# Nanobody variants against cystathionine beta-synthase

The target is a bacterial protein annotated as cystathionine beta-synthase (CBS), possibly a single domain of it.

Target sequence: MSCCSEVMTPIEASSCCTPHDTVAHAAQAMRDSGCGCAPVVEDTEHLKLVGVVTERDVCCGGAADDRRASEVRVEKIMRPVSACCGASEPVEEARRKLHEQRATCLPVADKAGGCCGTVSVHGLEKW

Starting nanobody, numbered sequentially along the chain: DVQLVESGGGLVQPGGSLRLSCVASGFNFQFYAVGWVRQAPGKGLEWVSEILILGTTNYADSVKGRFAISRDNAKNTLYLQMNRLKPEDTAVYYCARGELRRGRIEYAGQGTQVTVSS

Structure prediction before any mutation:
Amino acid sequence: MSCCSEVMTPIEASSCCTPHDTVAHAAQAMRDSGCGCAPVVEDTEHLKLVGVVTERDVCCGGAADDRRASEVRVEKIMRPVSACCGASEPVEEARRKLHEQRATCLPVADKAGGCCGTVSVHGLEKW
Amino acid sequence: DVQLVESGGGLVQPGGSLRLSCVASGFNFQFYAVGWVRQAPGKGLEWVSEILILGTTNYADSVKGRFAISRDNAKNTLYLQMNRLKPEDTAVYYCARGELRRGRIEYAGQGTQVTVSS
Repeated sequence: MSCCSEVMTPIEASSCCTPHDTVAHAAQAMRDSGCGCAPVVEDTEHLKLVGVVTERDVCCGGAADDRRASEVRVEKIMRPVSACCGASEPVEEARRKLHEQRATCLPVADKAGGCCGTVSVHGLEKW
Repeated sequence: DVQLVESGGGLVQPGGSLRLSCVASGFNFQFYAVGWVRQAPGKGLEWVSEILILGTTNYADSVKGRFAISRDNAKNTLYLQMNRLKPEDTAVYYCARGELRRGRIEYAGQGTQVTVSS
């Protein structure tokens, strides 16, 4: 039985962002990870999960106001984390949460709130 | 089966206090934001408070400074401490899971009545 930490896209410096990063950085992180979201961490040293930015957030929070992605900060468009996957939770639970939350991507966290990575609908299709 | 079961409501005089509890089951409580909404007689649902996955709390302006939300993940229990109660606080209080400030309620309990009256 696989758990989320075994099938997730692991967090790397290039796959997350902080509230002070630009929306352009967040979009790049989503592109590079292949997930439809980028976790927002308090800092890249401790990786405390403080938010999430989705492709829809980038579209609706910046482009719709004719703002350049390099001119908008992540903190302006990010969403609070209302649900996430636990690192030790079964993959089947991640599939259920993605459907339940109507999300294409969710962050994966440990019990202390540290971001471990992301799971996505596309990524889970292989399993 | 997702279940949220509220308790602790009752009749209290203005200026009094009550503590509401909500026991959650059927989901991994620690990985979801939860909170309280209320419905006064003849009115729609009003968001009261939320507590996020990492413990950040938010309150509606009408209750800020008087109400305190907390959670105990080990007991799958959400709490709302309500102090300095006013007649305007009279409502059915619902424990809920979702993006409550944005009006998205995924699940809610049956509610517990709070009545603030002389």

All structures and binding outcomes here are computed predictions, and none has been measured by experiment.

1. What happens when the binder's Leu52 is mutated to Tyr? The starting design is the first template, the running best against which a variant is compared. Its Leu52 sits in the second binding loop, CDR2, and rests against Pro80 in a loop of the target. Result: Predicted affinity falls, and the template keeps Leu52. The variant has no reliable placement on the target, so there are no new contacts to explain the loss. The larger, stiffer side chain may be hard to accommodate alongside the neighbouring residues of this template.

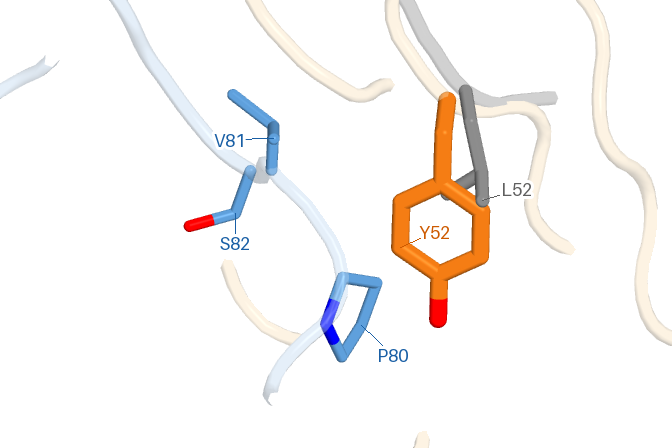
Leu52 to Tyr, with the old side chain in gray, the new one in orange, and target residues Pro80, Val81 and Ser82 in blue. Throughout, dashed lines are the polar contacts of just the one model drawn; the description keeps to bonds found in a majority of the models.

2. What does Tyr32 to Pro do in the binder's first binding loop, CDR1? The tyrosine lies against the target's Ala83 and Lys97 and hydrogen bonds to its Arg96 and Glu100, bridging a loop and a helix. Result: The variant is predicted to bind worse and is set aside. Its bound arrangement is uncertain. Proline lacks the reach of tyrosine and restricts the backbone, and either property could disturb this part of the interface.

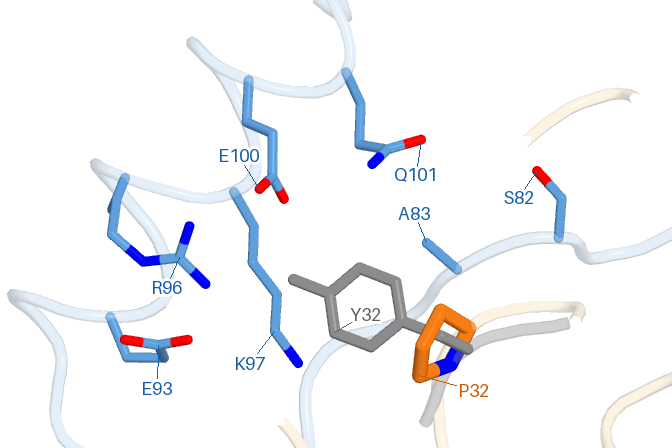
Tyr32 to Pro, superimposed on the template's pose, with target residues including Ala83, Arg96, Lys97 and Glu100.

3. How does a charged side chain fare at the same position, with Tyr32 to Glu? The mutation removes the ring that meets the target's Ala83 and Lys97, and places an acid where tyrosine bonds to Arg96 and Glu100. Result: Predicted binding is weaker, so Tyr32 stays. No dependable complex emerges. Glutamate could in principle pair with the target's arginine or lysine, but it offers no broad surface for packing and may also be repelled by Glu100.

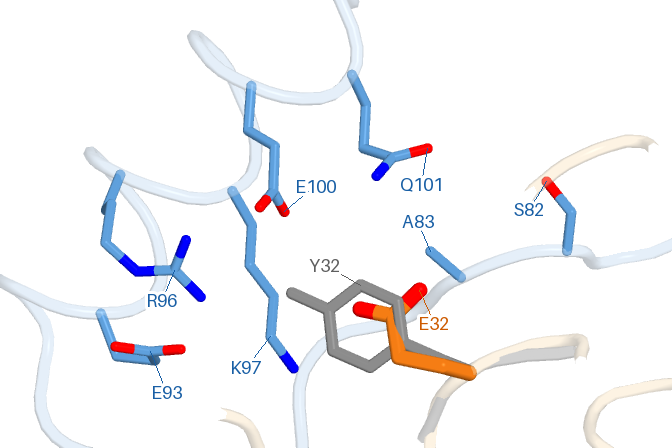
Tyr32 to Glu, laid onto the template's pose, with target residues including Ala83, Arg96, Lys97 and Glu100.

4. What follows from Asn28 to Asp, which changes charge while preserving shape? The binder's Asn28, in CDR1, touches Glu89 in a target loop and forms a hydrogen bond with it. Result: Predicted affinity falls, and the mutation is not kept. The variant cannot be positioned with confidence, but the chemistry suggests a reason. The asparagine amide can donate a hydrogen bond to glutamate, whereas aspartate normally cannot and would bring two negative charges together.

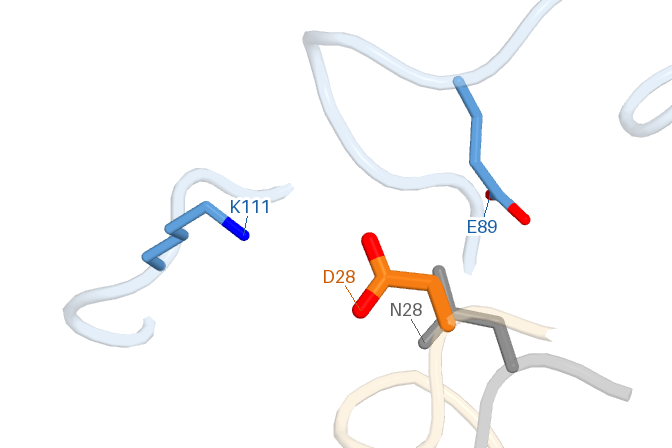
Asn28 to Asp, shown with the target's Glu89 and Lys111.

5. What is the effect of Glu99 to Asn in the binder's third binding loop, CDR3? The glutamate only grazes the target's Arg79 and Ser82, and its replacement is shorter and neutral. Result: This variant is predicted to bind worse, leaving the template unchanged. It has no well-defined binding position, and the light contacts of Glu99 do not readily explain the loss. One possibility is that its negative charge eases the approach of the binder's Arg102 to the target's Arg79, which are close together and both positive.

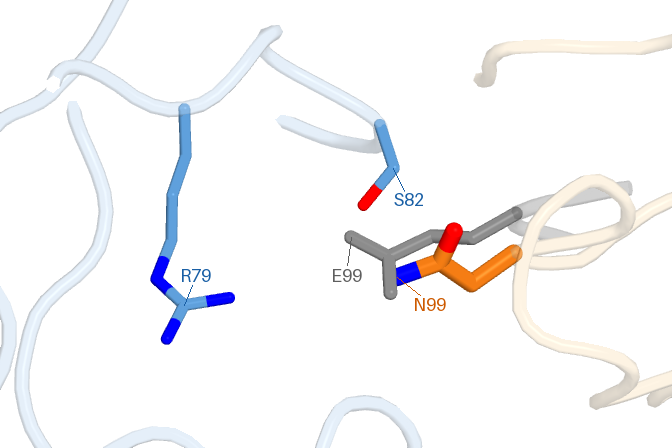
Glu99 to Asn, shown with the target's Arg79 and Ser82.

6. How does the interface respond to Ile53 to Val? The binder's Ile53, in CDR2, nestles against the target's Val81, Ala83 and Cys84. Valine is similarly branched and hydrophobic, with one carbon fewer. Result: Predicted affinity rises, and the Val53 variant becomes the template. Val53 contacts the target's Val81, Ser82 and Ala83, while the binder's neighbouring Leu54 loses its contact with the target's Lys48. The smaller side chain may let CDR2 settle more comfortably along the target loop while keeping the contact nonpolar.

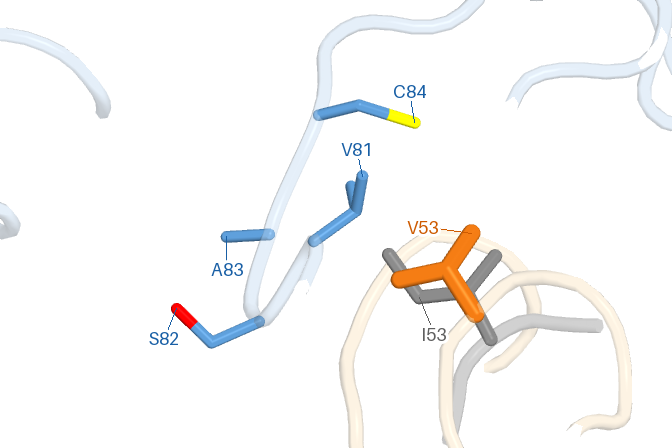
Ile53 to Val, shown with the target's Val81, Ser82, Ala83 and Cys84.

7. What happens with Tyr32 to Phe, which keeps the ring and removes its hydroxyl? In the new template, the binder's Tyr32 still touches the target's Ala83 and Lys97 and hydrogen bonds to Arg96 and Glu100. Result: Predicted binding is much weaker, and the template retains tyrosine. The prediction gives no trustworthy bound structure. Because the hydroxyl is the only difference, it appears to matter in this template, plausibly by giving the ring a polar tip suited to the charged face of the target helix.

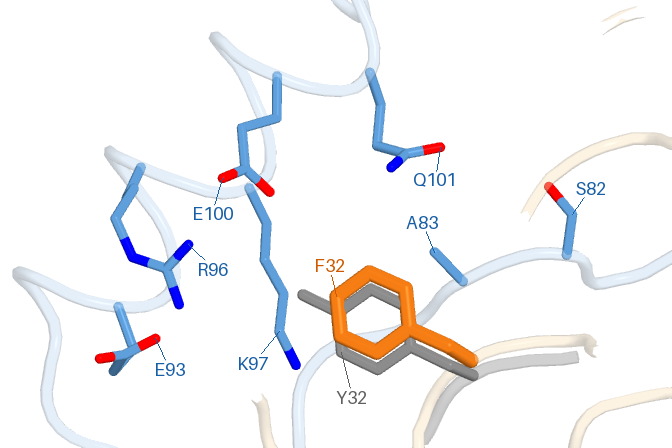
Tyr32 to Phe, with target residues including Ala83, Arg96, Lys97 and Glu100.

8. What does Val53 to Asp do to the contact made by CDR2? The binder's Val53 lies along the target's Val81, Ser82 and Ala83, and aspartate is of similar size but charged. Result: Predicted affinity falls sharply, so Val53 stays. Where this variant would sit is unclear. A carboxylate pressed against this largely nonpolar patch would probably have to shed water without gaining a charged partner, a cost that neither valine nor isoleucine pays.

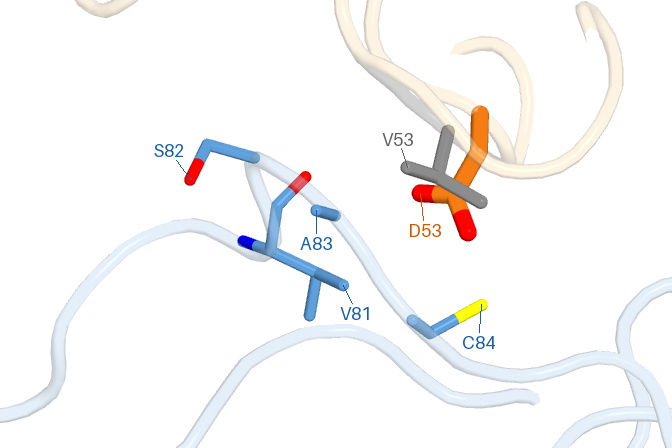
Val53 to Asp, superimposed on the template's pose, with the target's Val81, Ser82, Ala83 and Cys84.

9. How does Asn28 to His compare with the template? The binder's Asn28 hydrogen bonds to the target's Glu89, and histidine replaces its amide with a ring that can also donate such a bond. Result: The variant is predicted to bind far worse and is dropped. No convincing binding geometry is found. Taken with the aspartate variant, this suggests that the position needs a donor of suitable size and orientation, which the bulkier ring may not supply.

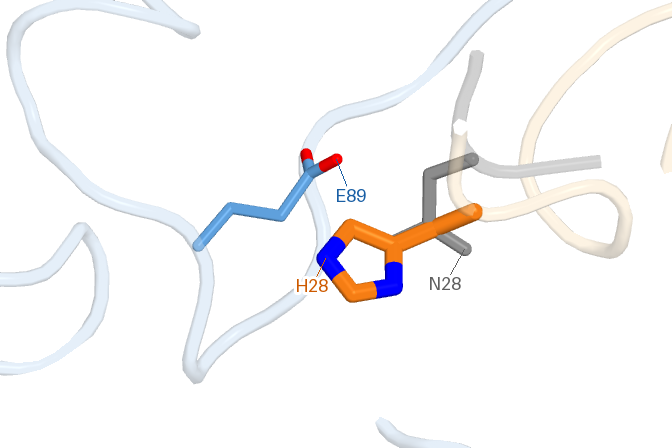
Asn28 to His, shown with the target's Glu89.

10. What comes of Leu54 to Ser, which puts a small polar side chain in place of a hydrophobic one? The binder's Leu54, in CDR2, leans on the target's Leu49 and Gly113. Result: Predicted binding is much stronger, and Ser54 joins Val53 in the template. Ser54 forms a backbone hydrogen bond with the target's Lys48 and fits against Val50, in a strand. Removing the bulk of leucine probably lets the loop approach in a way that permits this bond, so the gain may owe more to serine's size than to its hydroxyl.

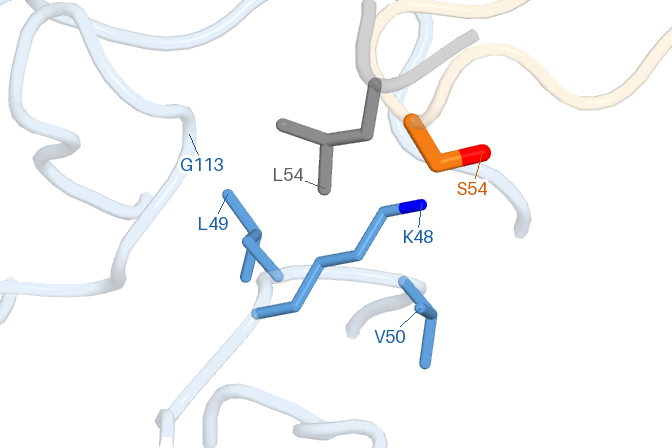
Leu54 to Ser, shown with the target's Lys48, Leu49, Val50 and Gly113.

11. What happens with Tyr32 to Gln, which offers hydrogen bonding from a neutral, flexible side chain? The binder's Tyr32 continues to meet the target's Ala83 and Lys97 and to bond with Arg96 and Glu100. Result: Predicted affinity falls steeply, and Tyr32 is kept. The bound arrangement is again unresolved. Phenylalanine supplies a ring without a polar tip, glutamine and glutamate supply polarity without a ring, and proline is neither aromatic nor polar. Their shared losses suggest that the site prefers both features together.

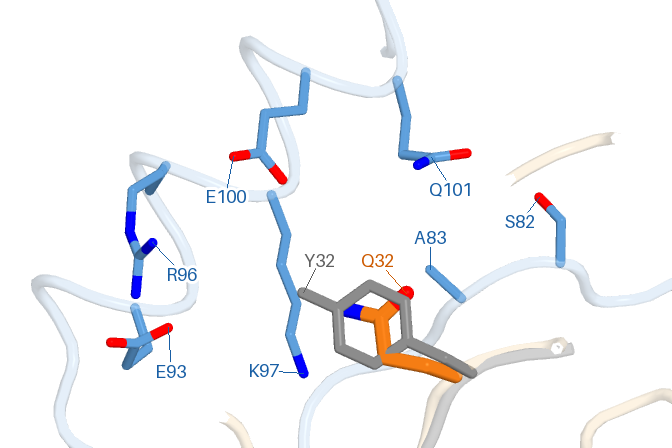
Tyr32 to Gln, with target residues including Ala83, Arg96, Lys97 and Glu100.

12. What is the effect of Gln30 to Ser in CDR1? The binder's Gln30 makes only glancing contact with Asp110 and Lys111 in a target loop, and serine is also polar but shorter. Result: Predicted binding is weaker, so the template keeps Gln30. Ser30 makes no consistent contact with the target. Glutamine's reach may allow useful polar interactions at the edge of the site, although such faint contacts give only a tentative explanation.

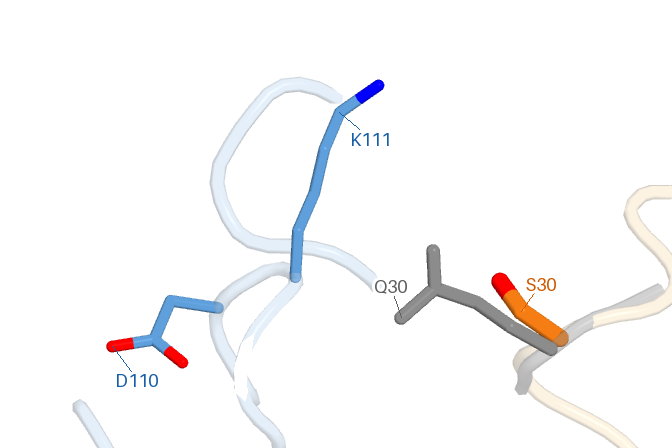
Gln30 to Ser, shown with the target's Asp110 and Lys111.

13. How does Leu52 to Tyr fare in the template carrying Val53 and Ser54? The binder's Leu52 rests against the target's Pro80, as it does in the starting design. Result: The variant is predicted to bind better and becomes the template. Tyr52 covers both Pro80 and Val81 of the target, and the binder's Val53 gains a backbone-to-backbone hydrogen bond with Val81. The same mutation lowers predicted affinity in the starting design, so its effect depends on its neighbours. The smaller residues at positions 53 and 54 may let the loop accommodate the ring, though no variant separates their roles in this.

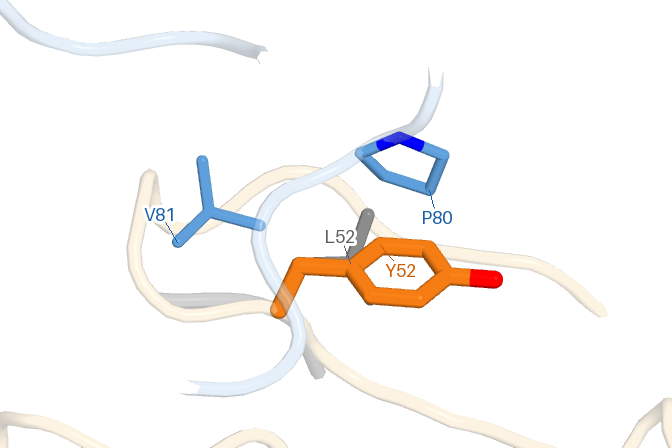
Leu52 to Tyr, shown with the target's Pro80 and Val81.

14. What does Ser54 to Val do? The binder's Ser54 makes a backbone hydrogen bond with the target's Lys48 and touches Val50, and valine is a somewhat larger, branched, nonpolar replacement. Result: Predicted affinity falls, and Ser54 remains. Val54 contacts the target's Leu49 and Val50, and the binder's Val53 picks up contact with Ala83, but the bond to Lys48 is gone. Both valine and leucine touch Leu49 and lack that bond, which suggests that the geometry serine allows is worth more here than added hydrophobic contact.

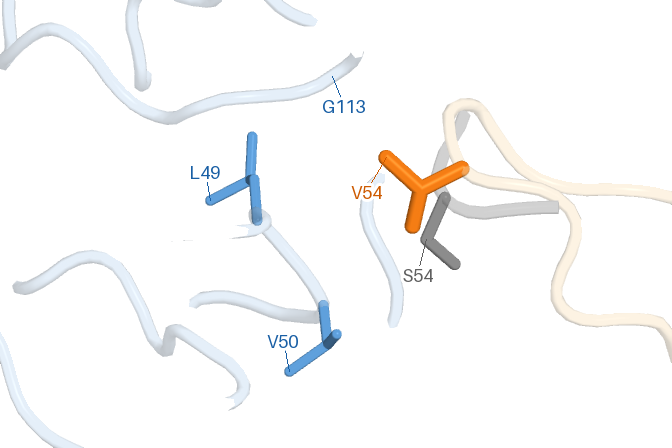
Ser54 to Val, shown with the target's Leu49, Val50 and Gly113.

15. What follows from Ala33 to Tyr at the end of CDR1? The binder's Ala33 sits against the target's Ser82, and their backbones share a hydrogen bond. Result: The variant is predicted to bind much worse, and the template keeps alanine. No reliable complex is obtained. Backbone pairing holds the two chains close at this point, so a large ring probably has too little room and pushes them apart.

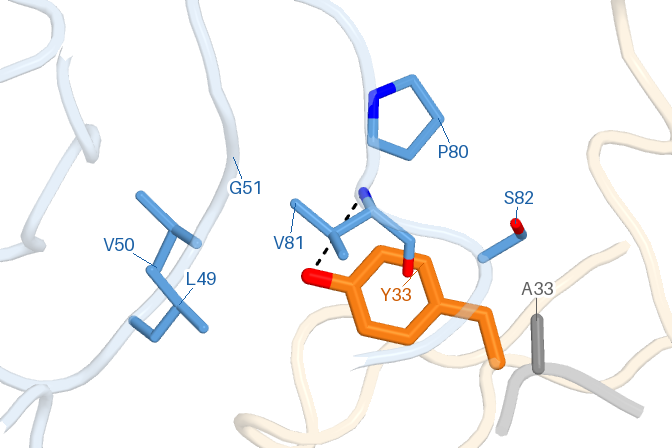
Ala33 to Tyr, with target residues including Val50, Pro80, Val81 and Ser82.

The best design overall is variant 13, which carries Leu52 to Tyr, Ile53 to Val and Leu54 to Ser. Its predicted binding is much stronger than that of the starting nanobody, and its interface is modelled with confidence.

Final sequence: DVQLVESGGGLVQPGGSLRLSCVASGFNFQFYAVGWVRQAPGKGLEWVSEIYVSGTTNYADSVKGRFAISRDNAKNTLYLQMNRLKPEDTAVYYCARGELRRGRIEYAGQGTQVTVSS

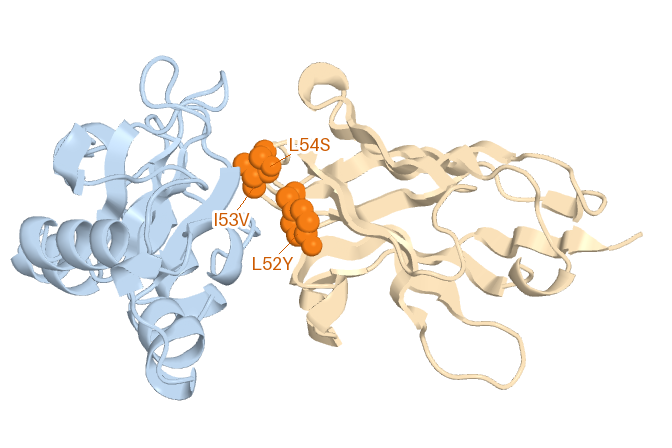
The whole final complex, with the target in pale blue, the binder in pale orange, and the side chains that differ from the start as orange spheres.

What, then, does this target want from a binder? The predictions favor backbone pairing along the target loop from Pro80 to Cys84. The binder's Phe31 pairs with Cys84, Ala33 with Ser82, and Val53 with Val81. Phe31 also lies against the target's Gly86, Glu89 and Ala109, and the binder's Glu106 hydrogen bonds to the target's Gln101, though no variant tests either binder position.

Where the chains come close, the predictions favor compact binder side chains: alanine at 33, nonpolar valine at 53 and serine at 54. With the latter two in place, they favor tyrosine at 52, over the target's Pro80 and Val81. At binder position 32, tyrosine is preferred to every replacement tried. It still meets the target's Ala83 and Lys97 in the final model, but its hydrogen bonds to Arg96 and Glu100 are no longer evident, so those bonds may not fully explain the preference.

Around this core, the predictions favor keeping the binder's polar Asn28, Gln30 and Glu99, which in the final model hydrogen bond to the target's Glu89, the backbone of Lys111, and Ser82, respectively. They argue against an acid at binder position 28 or 53, histidine at 28, a large ring at 33, leucine or valine at 54, and the shorter replacements tried at 30 and 99.